# Mutating a minibinder against a death-on-curing toxin: a worked example

The target is a type II toxin-antitoxin system death-on-curing family toxin from bacteria, shown here as a chain that may be one domain of the full protein. Every structure and every outcome below is a model's prediction, and nothing here was measured in a laboratory.

Target sequence: MTSWRWLSEKFILAVHDEHIAVHGGSEGIRDPGLLSSALARPQNLLAYSSPNIFDLAAAYAFGIIRNHPFVDGNKRTSFLAAYVFLDVNEWELIAPETEE

The binder is a minibinder of 94 residues.

Starting design: SPPERKRAVMVPFEDENGEPKSYGHVQIRERDGLISVEIEGLGERLEYTFPADSEKAREFARLLQEFVRRLRNREGTPREIWRDFVRKVKELFQ

Structure prediction before any mutation:
């Protein structure tokens, strides 16, 4: 029986804020309800299927990409959410997208 | 016994509008002197197991480093880089 460490909305906001602070772009949440809905997708997927951890990570990313909850940085935040989910669940990431 | 070391790469495959349509992943698990690799994406699933202290392990590590570098440097589309990586891995274990 596997217990997953889920990402909180507060944590995702912190990830997004850091990305904007470092790389630029417009701050802000376009729609907080769309963010909440996006972050619920992985647990909803678990409730009606048998996803592996990568399916759950992808569900975070797809949720953010589809719902576009932020003013800016949605694509980068979607990738970061997937990677952080893997990291907090004990996967060491080999990250191809690094900023210099 | 030592804990399993688990490493992964996830790769988005985008549609014509730049939106991720699917993801590929490479899973690398090391436990008890064995490396297990699972590669899944674009309709394929591959699995290999080999000793961590082996020529196959060194060759796979080189292919993986090249794969990650090409993704980082955008030396093609993610699909092109993925397909080339999969082809080389298949050749290695043929």
């Amino acid at each position: 029986m596997t217990s997953w460490r889920w990402l909180s909305e507060k944590f995702i906001l912190a990830v997004h804020d850091e990305h904007i602070a470092v790389h630029g772009g417009s701050e802000g949440i376009r729609d907080p309800g769309l963010l909440s809905s996006a972050l619920a997708r992985p647990q909803n997927l678990l409730a009606y299927s048998s996803p592996n951890i990568f399916d759950l990570a992808a569900a975070y990313a797809f949720g953010i990409i589809r719902n576009h909850p932020f003013v800016d940085g949605n694509k980068r935040t979607s990738f970061l959410a997937a990677y952080v989910f893997l990291d907090v669940n004990e996967w060491e990431l080999i990250a191809p997208e690094t900023e210099e | 016994s030592p804990p399993e070391r688990k490493r992964a790469v996830m790769v988005p495959f985008e549609d014509e509008n730049g939106e991720p349509k699917s993801y590929g992943h490479v899973q690398i698990r090391e436990r008890d002197g064995l490396i297990s690799v699972e590669i899944e994406g674009l309709g394929e699933r591959l699995e290999y197991t080999f000793p961590a202290d082996s020529e196959k392990a060194r060759e796979f590590a080189r292919l993986l480093q090249e794969f990650v570098r090409r993704l980082r440097n955008r030396e093609g589309t993610p699909r092109e880089i993925w397909r080339d990586f999969v082809r080389k891995v298949k050749e290695l274990f043929q």

In the predicted complex, strand 1 of the binder ran beside the target's loop from E90 to E97. The binder's K6 and A8 made backbone-to-backbone hydrogen bonds there, and its R5 formed a salt bridge with the target's E92. Further along the strand, the binder's M10 sat among the target's helix residues F54, A57, A58, Y83 and L86, while P12 touched F79 and E14 paired with K75. Strand 2 added Y23, H25, Q27 and R29, which lay over A58, A61, F54 and W91. Helix 1 placed V68, L71 and R72 against I94 and P96. Each step below changed one or two binder residues in the running best, which at first was this starting design.

1. Step 1 paired G18A, in a loop, with R29F, on strand 2. The model suggests that the pair leaves affinity for the target lower than before, so the starting design was kept. G18 had only grazed the target's K75, and A18 gained a backbone hydrogen bond to it. R29 had lain against W91, and F29 did the same. These contacts do not explain the loss, and the two mutations were not separated.

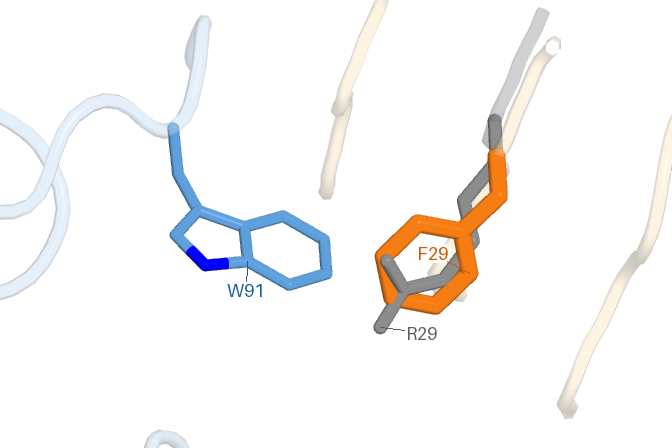
Close-up of R29F beside the target's W91, with the old side chain in gray, the new one in orange and the target in blue. Dashes in these pictures mark polar contacts in a single prediction; only those that persist from model to model count as bonds in the text.

2. Step 2 paired M10R, on strand 1, with P20S, in a loop. Relative to the running best, the two together were predicted to weaken the association with the target severely, and they were dropped. M10 had been buried among F54, A57, A58, Y83 and L86, and P20 had rested on I65. Neither replacement could be placed with confidence. A likely reason is that a charged arginine is poorly suited to such nonpolar surroundings, though P20S may have contributed.

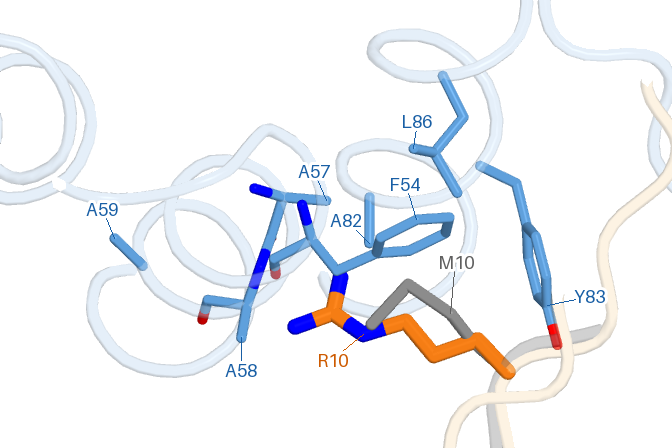
Close-up of M10R, the variant laid onto the earlier design's pose, with target residues F54, A57, A58, A82, Y83 and L86.

3. Step 3 paired R7H with E14D, both on strand 1. Judged against the running best, this variant's predicted hold on the target is looser, and the starting design stayed in place. R7 had touched both E92 and I94, whereas H7 kept only E92. D14 preserved the salt bridge to K75, but R5 lost its own to E92. Histidine is shorter than arginine and usually carries less positive charge, which may suit this acidic spot less well.

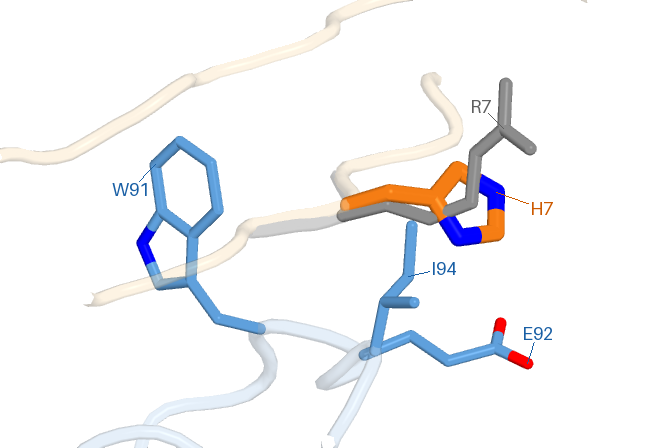
Close-up of R7H with target residues W91, E92 and I94.

4. Step 4 paired I28L, on strand 2, with R72G, on helix 1. The model suggests that the pair leaves affinity for the target about where it was, and it was not carried forward. I28 had made slight contact with I94, and L28 reached W91 lightly as well. R72 had lain against P96, which G72 hardly met. Elsewhere, G18 gained a backbone hydrogen bond to K75. Perhaps the small gains offset the lost arginine contact.

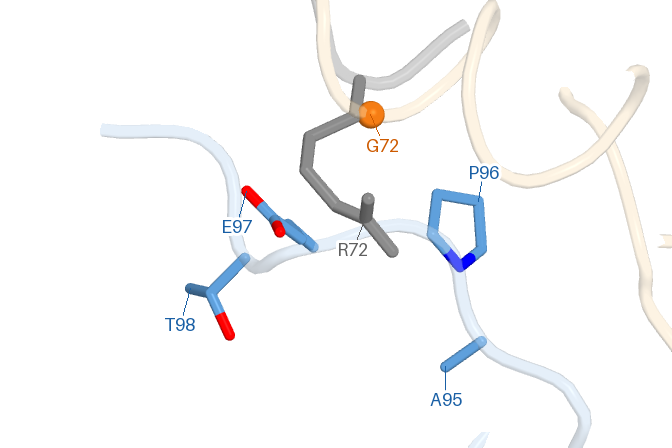
Close-up of R72G with target residues A95, P96, E97 and T98.

5. Step 5 tested E19F, in a loop, alone. Relative to the running best, it was predicted to strengthen the association with the target, and it became the new running best. E19 had lightly met I65 and R66, and F19 lightly met only R66. Elsewhere, M10 gained L93 but lost L86 and its backbone hydrogen bond to Y83, Y23 gained contact with D55, and P12 lost F79. This mixed exchange does not clearly account for the gain.

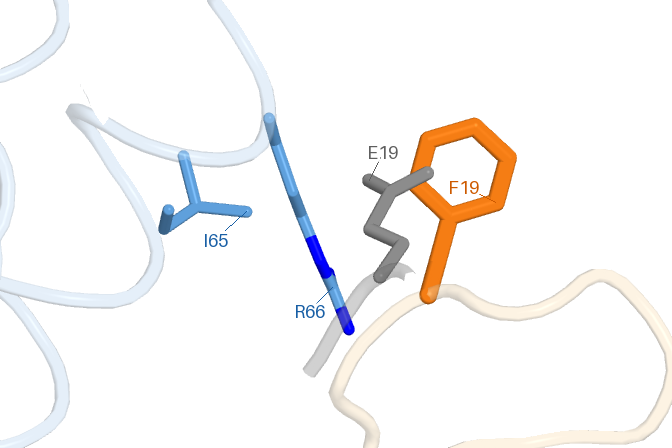
Close-up of E19F with target residues I65 and R66.

6. Step 6 tested K6R, on strand 1, alone. Judged against the running best, the K6R variant's predicted hold on the target is looser, so K6 was retained. K6 had touched E90 and W91, while R6 kept W91 and the backbone pairing with E92 but lost E90. E14 regained its salt bridge with K75, yet M10 lost L93, and Y23 exchanged F54 for A61 and lost its hydrogen bond to the backbone of D55. Since the charge is unchanged, the larger side chain may simply fit less well.

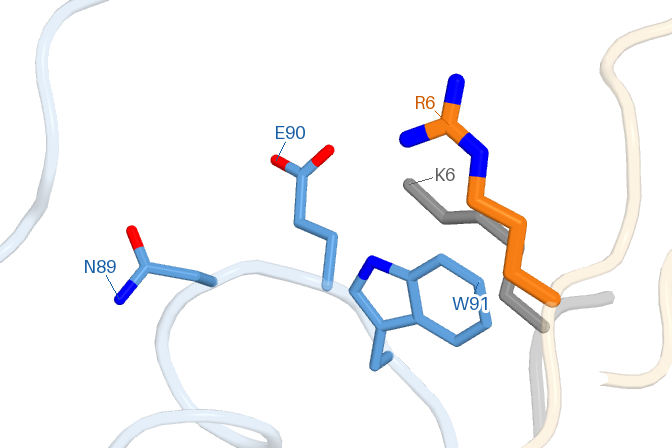
Close-up of K6R with target residues N89, E90 and W91.

7. Step 7 paired M10L, on strand 1, with S22D, on strand 2. The model suggests that the pair leaves affinity for the target far lower than before, and neither mutation was kept. M10 had been packed against F54, A57, A58 and L93. L10 made only light contact with F54, A82, Y83 and L86. Residue 22 stayed lightly against F62 in both versions. Leucine is shorter than methionine and may fill this space less well, but the acid placed near F62 could also have hurt.

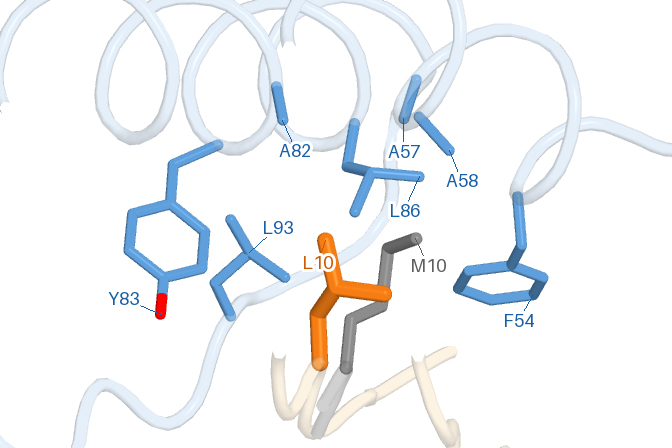
Close-up of M10L with target residues F54, A57, A58, A82, Y83, L86 and L93.

8. Step 8 paired K6N, on strand 1, with R72D, on helix 1. Relative to the running best, the two together were predicted to weaken the association with the target by a wide margin, and the running best did not change. N6 kept W91 and the backbone pairing with E92 but lost E90. D72 stayed on P96, reached E97 and made a side-chain hydrogen bond to that residue's backbone. R5 lost its salt bridge with E92. Removing positive charge near acidic residues may have been costly, but the pair cannot be divided.

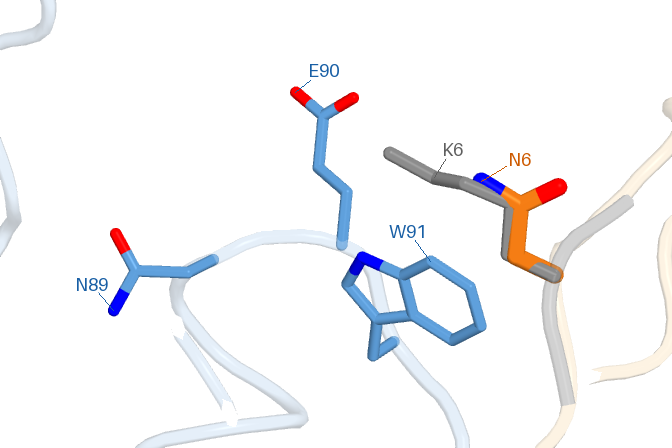
Close-up of K6N with target residues N89, E90 and W91.

9. Step 9 tested R72E, on helix 1, alone. Judged against the running best, the R72E variant's predicted hold on the target is looser, and R72 was kept. Locally it seemed to gain, since E72 stayed on P96, added E97 and made a hydrogen bond to the backbone of E97. E14 also recovered its salt bridge with K75. However, M10 lost F54 and L93, and V68 lost I94. That lost nonpolar contact may be what lowered the result.

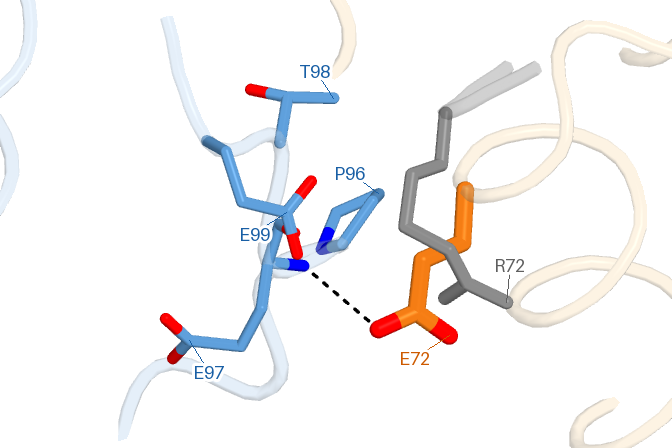
Close-up of R72E with target residues P96, E97, T98 and E99.

10. Step 10 tested R7A, on strand 1, alone. The model suggests that R7A leaves affinity for the target much lower than before, and it was not carried forward. R7 had touched E92 and I94, and A7 had no reliably predicted placement. Alanine has neither the length nor the positive charge of arginine, which probably matters beside E92.

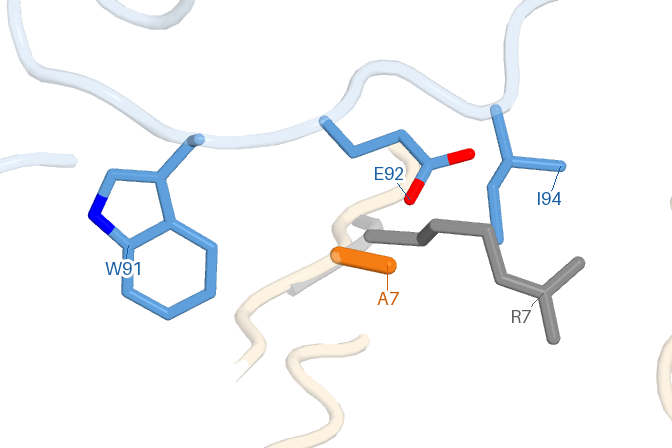
Close-up of R7A with target residues W91, E92 and I94.

11. Step 11 paired P12F, on strand 1, with H25Y, on strand 2. Relative to the running best, the pair was predicted to strengthen the association with the target, and both mutations were carried forward. P12 had touched only F62, while F12 met A58, A61, F62, F79 and A82. Y25 stayed on F54 and added a hydrogen bond to N52. Around them, M10 exchanged L93 for L86, E14 bridged to K75 and P20 met F79, while Y23 lost its hydrogen bond to D55 and V68 lost P96. The large ring at position 12 plausibly fills nonpolar space, but this step alone does not divide the credit.

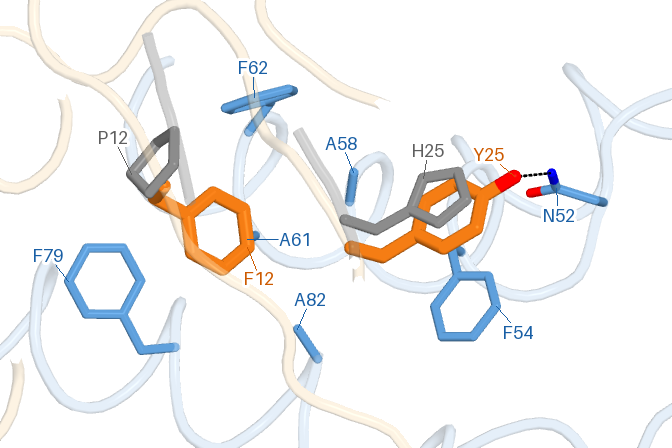
Close-up of P12F and H25Y with target residues N52, F54, A58, A61, F62, F79 and A82.

12. Step 12 paired R7F, on strand 1, with Q27F, on strand 2. Judged against the running best, this variant's predicted hold on the target is very much looser, and it was set aside. F7 kept only a light touch on I94 where R7 had met E92 and I94. F27 kept F54 but lost W91. R5 lost its salt bridge, K6 its backbone pairing with E92, and A8 its contact with W91. Phenylalanine cannot supply the positive charge that arginine offers E92, a probable part of the cost.

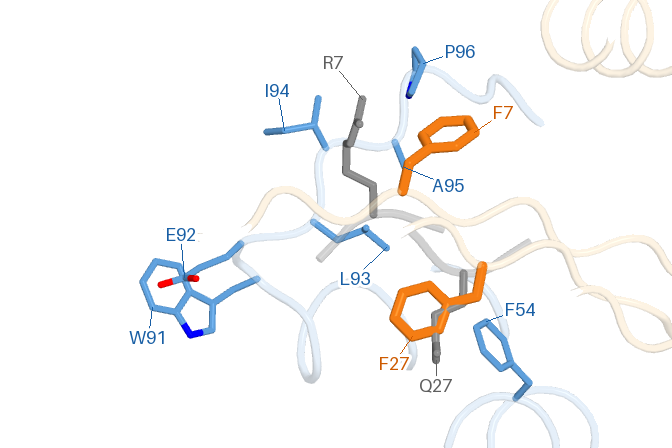
Close-up of R7F and Q27F with target residues F54, W91, E92, L93, I94, A95 and P96.

13. Step 13 tested F12L, on strand 1, alone. The model suggests that F12L leaves affinity for the target far lower than before, so F12 remained. F12 had touched A58, A61, F62, F79 and A82, and L12 kept only F62. P20 also lost F79, although Y23 regained its hydrogen bond to the backbone of D55. The smaller leucine probably leaves part of this nonpolar site unfilled.

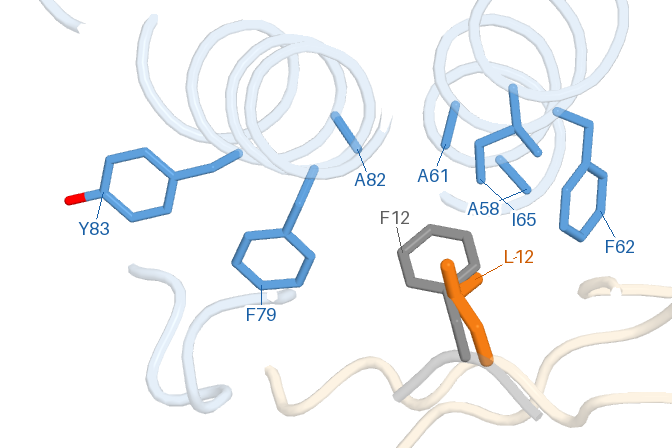
Close-up of F12L with target residues A58, A61, F62, I65, F79, A82 and Y83.

14. Step 14 tested F19Y, in a loop, alone. Relative to the running best, it was not predicted to alter the association with the target appreciably, and F19 was kept. Both side chains rested on I65. The two rings are similar in size, and the added hydroxyl made no new predicted contact.

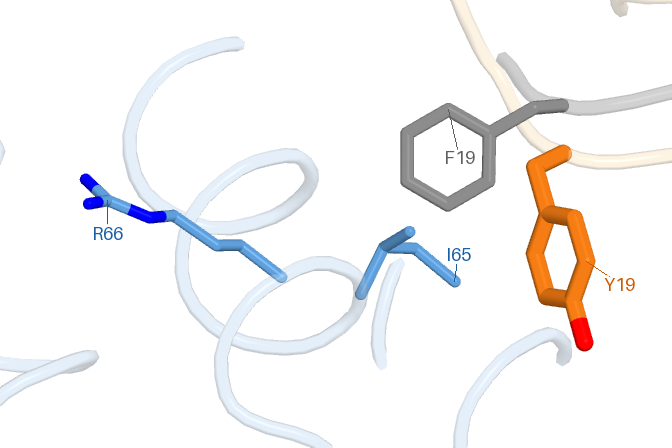
Close-up of F19Y with target residues I65 and R66.

15. Step 15 paired R72E, on helix 1, with F93L, on helix 2. Judged against the running best, this variant's predicted hold on the target is firmer, and it became the new running best. R72 had touched E97, whereas E72 met P96. Residue 93 had no lasting target contact before or after. L64 gained I94, and Q65 gained P96 and a hydrogen bond to the backbone of A95, while L71 lost P96. R72E alone had been unfavorable in an earlier background, so the change of background, F93L or both may matter.

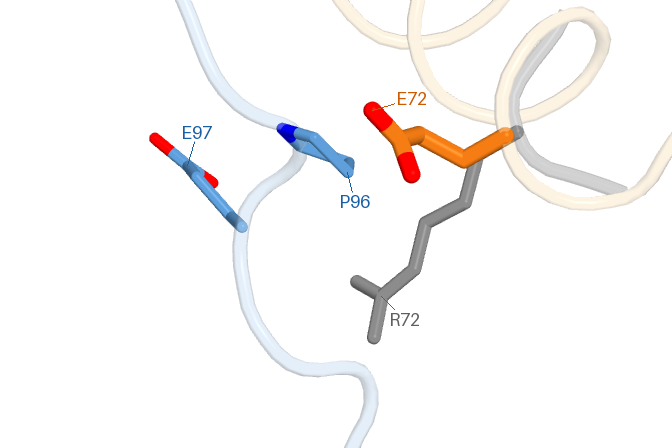
Close-up of R72E with target residues P96 and E97.

16. Step 16 paired G18E, in a loop, with S22I, on strand 2. The model suggests that the pair leaves affinity for the target lower than before, and the running best stood. G18 had made a backbone hydrogen bond to K75, while E18 had no lasting contact. Residue 22 touched F62 lightly in both versions. The lost hydrogen bond may have contributed, but the mutations were not separated.

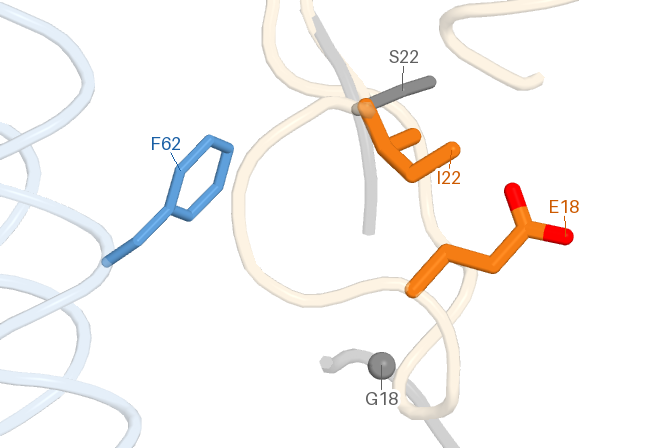
Close-up of G18E and S22I, the old binder laid onto the new pose, with target residue F62.

17. Step 17 tested G18T, in a loop, alone. Relative to the running best, it was predicted to weaken the association with the target, and G18 was kept. The backbone hydrogen bond to K75 disappeared, and T18 had no lasting contact. Q65 also lost P96 and its hydrogen bonds to the backbones of A95 and E97. Threonine's added bulk may be poorly tolerated here.

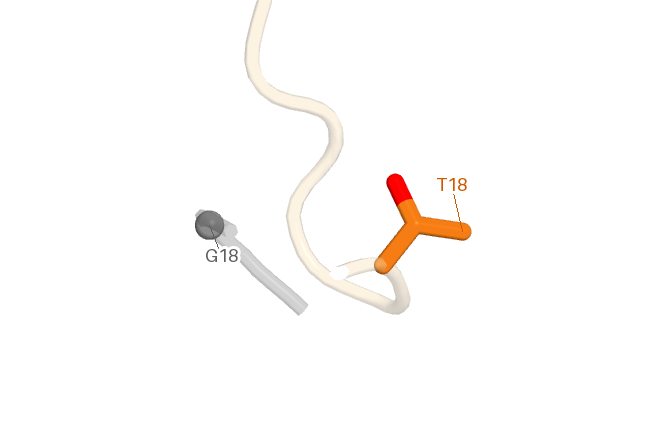
Close-up of G18T, the old binder laid onto the new pose, with no target residue close enough to be drawn.

The overall best was therefore the design from step 15, which carries P12F, E19F, H25Y, R72E and F93L. It was predicted to bind far better than the starting design, with a confidently modelled interface.

Final design: SPPERKRAVMVFFEDENGFPKSYGYVQIRERDGLISVEIEGLGERLEYTFPADSEKAREFARLLQEFVRRLENREGTPREIWRDFVRKVKELLQ

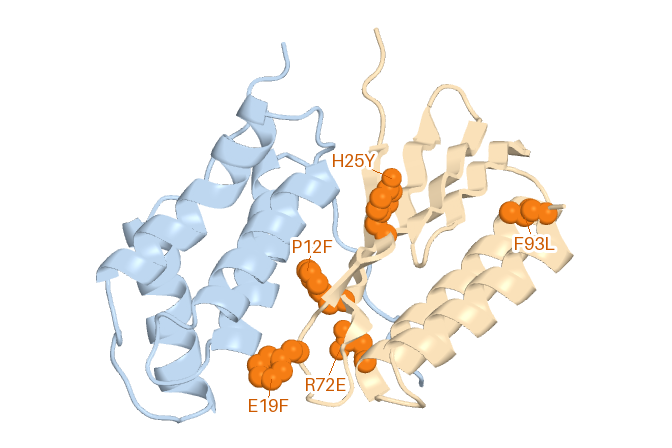
The whole final complex, with the target in pale blue, the binder in pale orange and the side chains that differ from the start as orange spheres.

What does this target want from a binder? The predictions favor a strand beside the loop from E90 to E97, with positive side chains facing its acids. At position 7 they favor arginine: alanine alone was far worse, and histidine and phenylalanine also lost ground, though each came with a second mutation. At position 6 they favor lysine over arginine, while asparagine was tested only alongside R72D. R5 was never mutated, but its salt bridge with E92 vanished in several weaker variants.

Deeper in the site, the target offers nonpolar helix surfaces. Position 12 gives the clearest lesson, since phenylalanine met A58, A61, F62, F79 and A82, and cutting it back to leucine alone was very costly. Position 10 appears to want methionine, long and nonpolar. Arginine and leucine there both did far worse, but always with a partner mutation. At position 19, phenylalanine improved on glutamate, and tyrosine did about as well.

Glycine is favored at position 18, where threonine alone was worse and alanine and glutamate fell within weaker pairs. Other positions remain open. H25Y was never separated from P12F, and glutamate at position 72 looked unfavorable alone but was part of a favorable pair later. The main things to avoid are losing positive charge beside E92, placing charge among the nonpolar helix residues, and shrinking side chains that fill that site.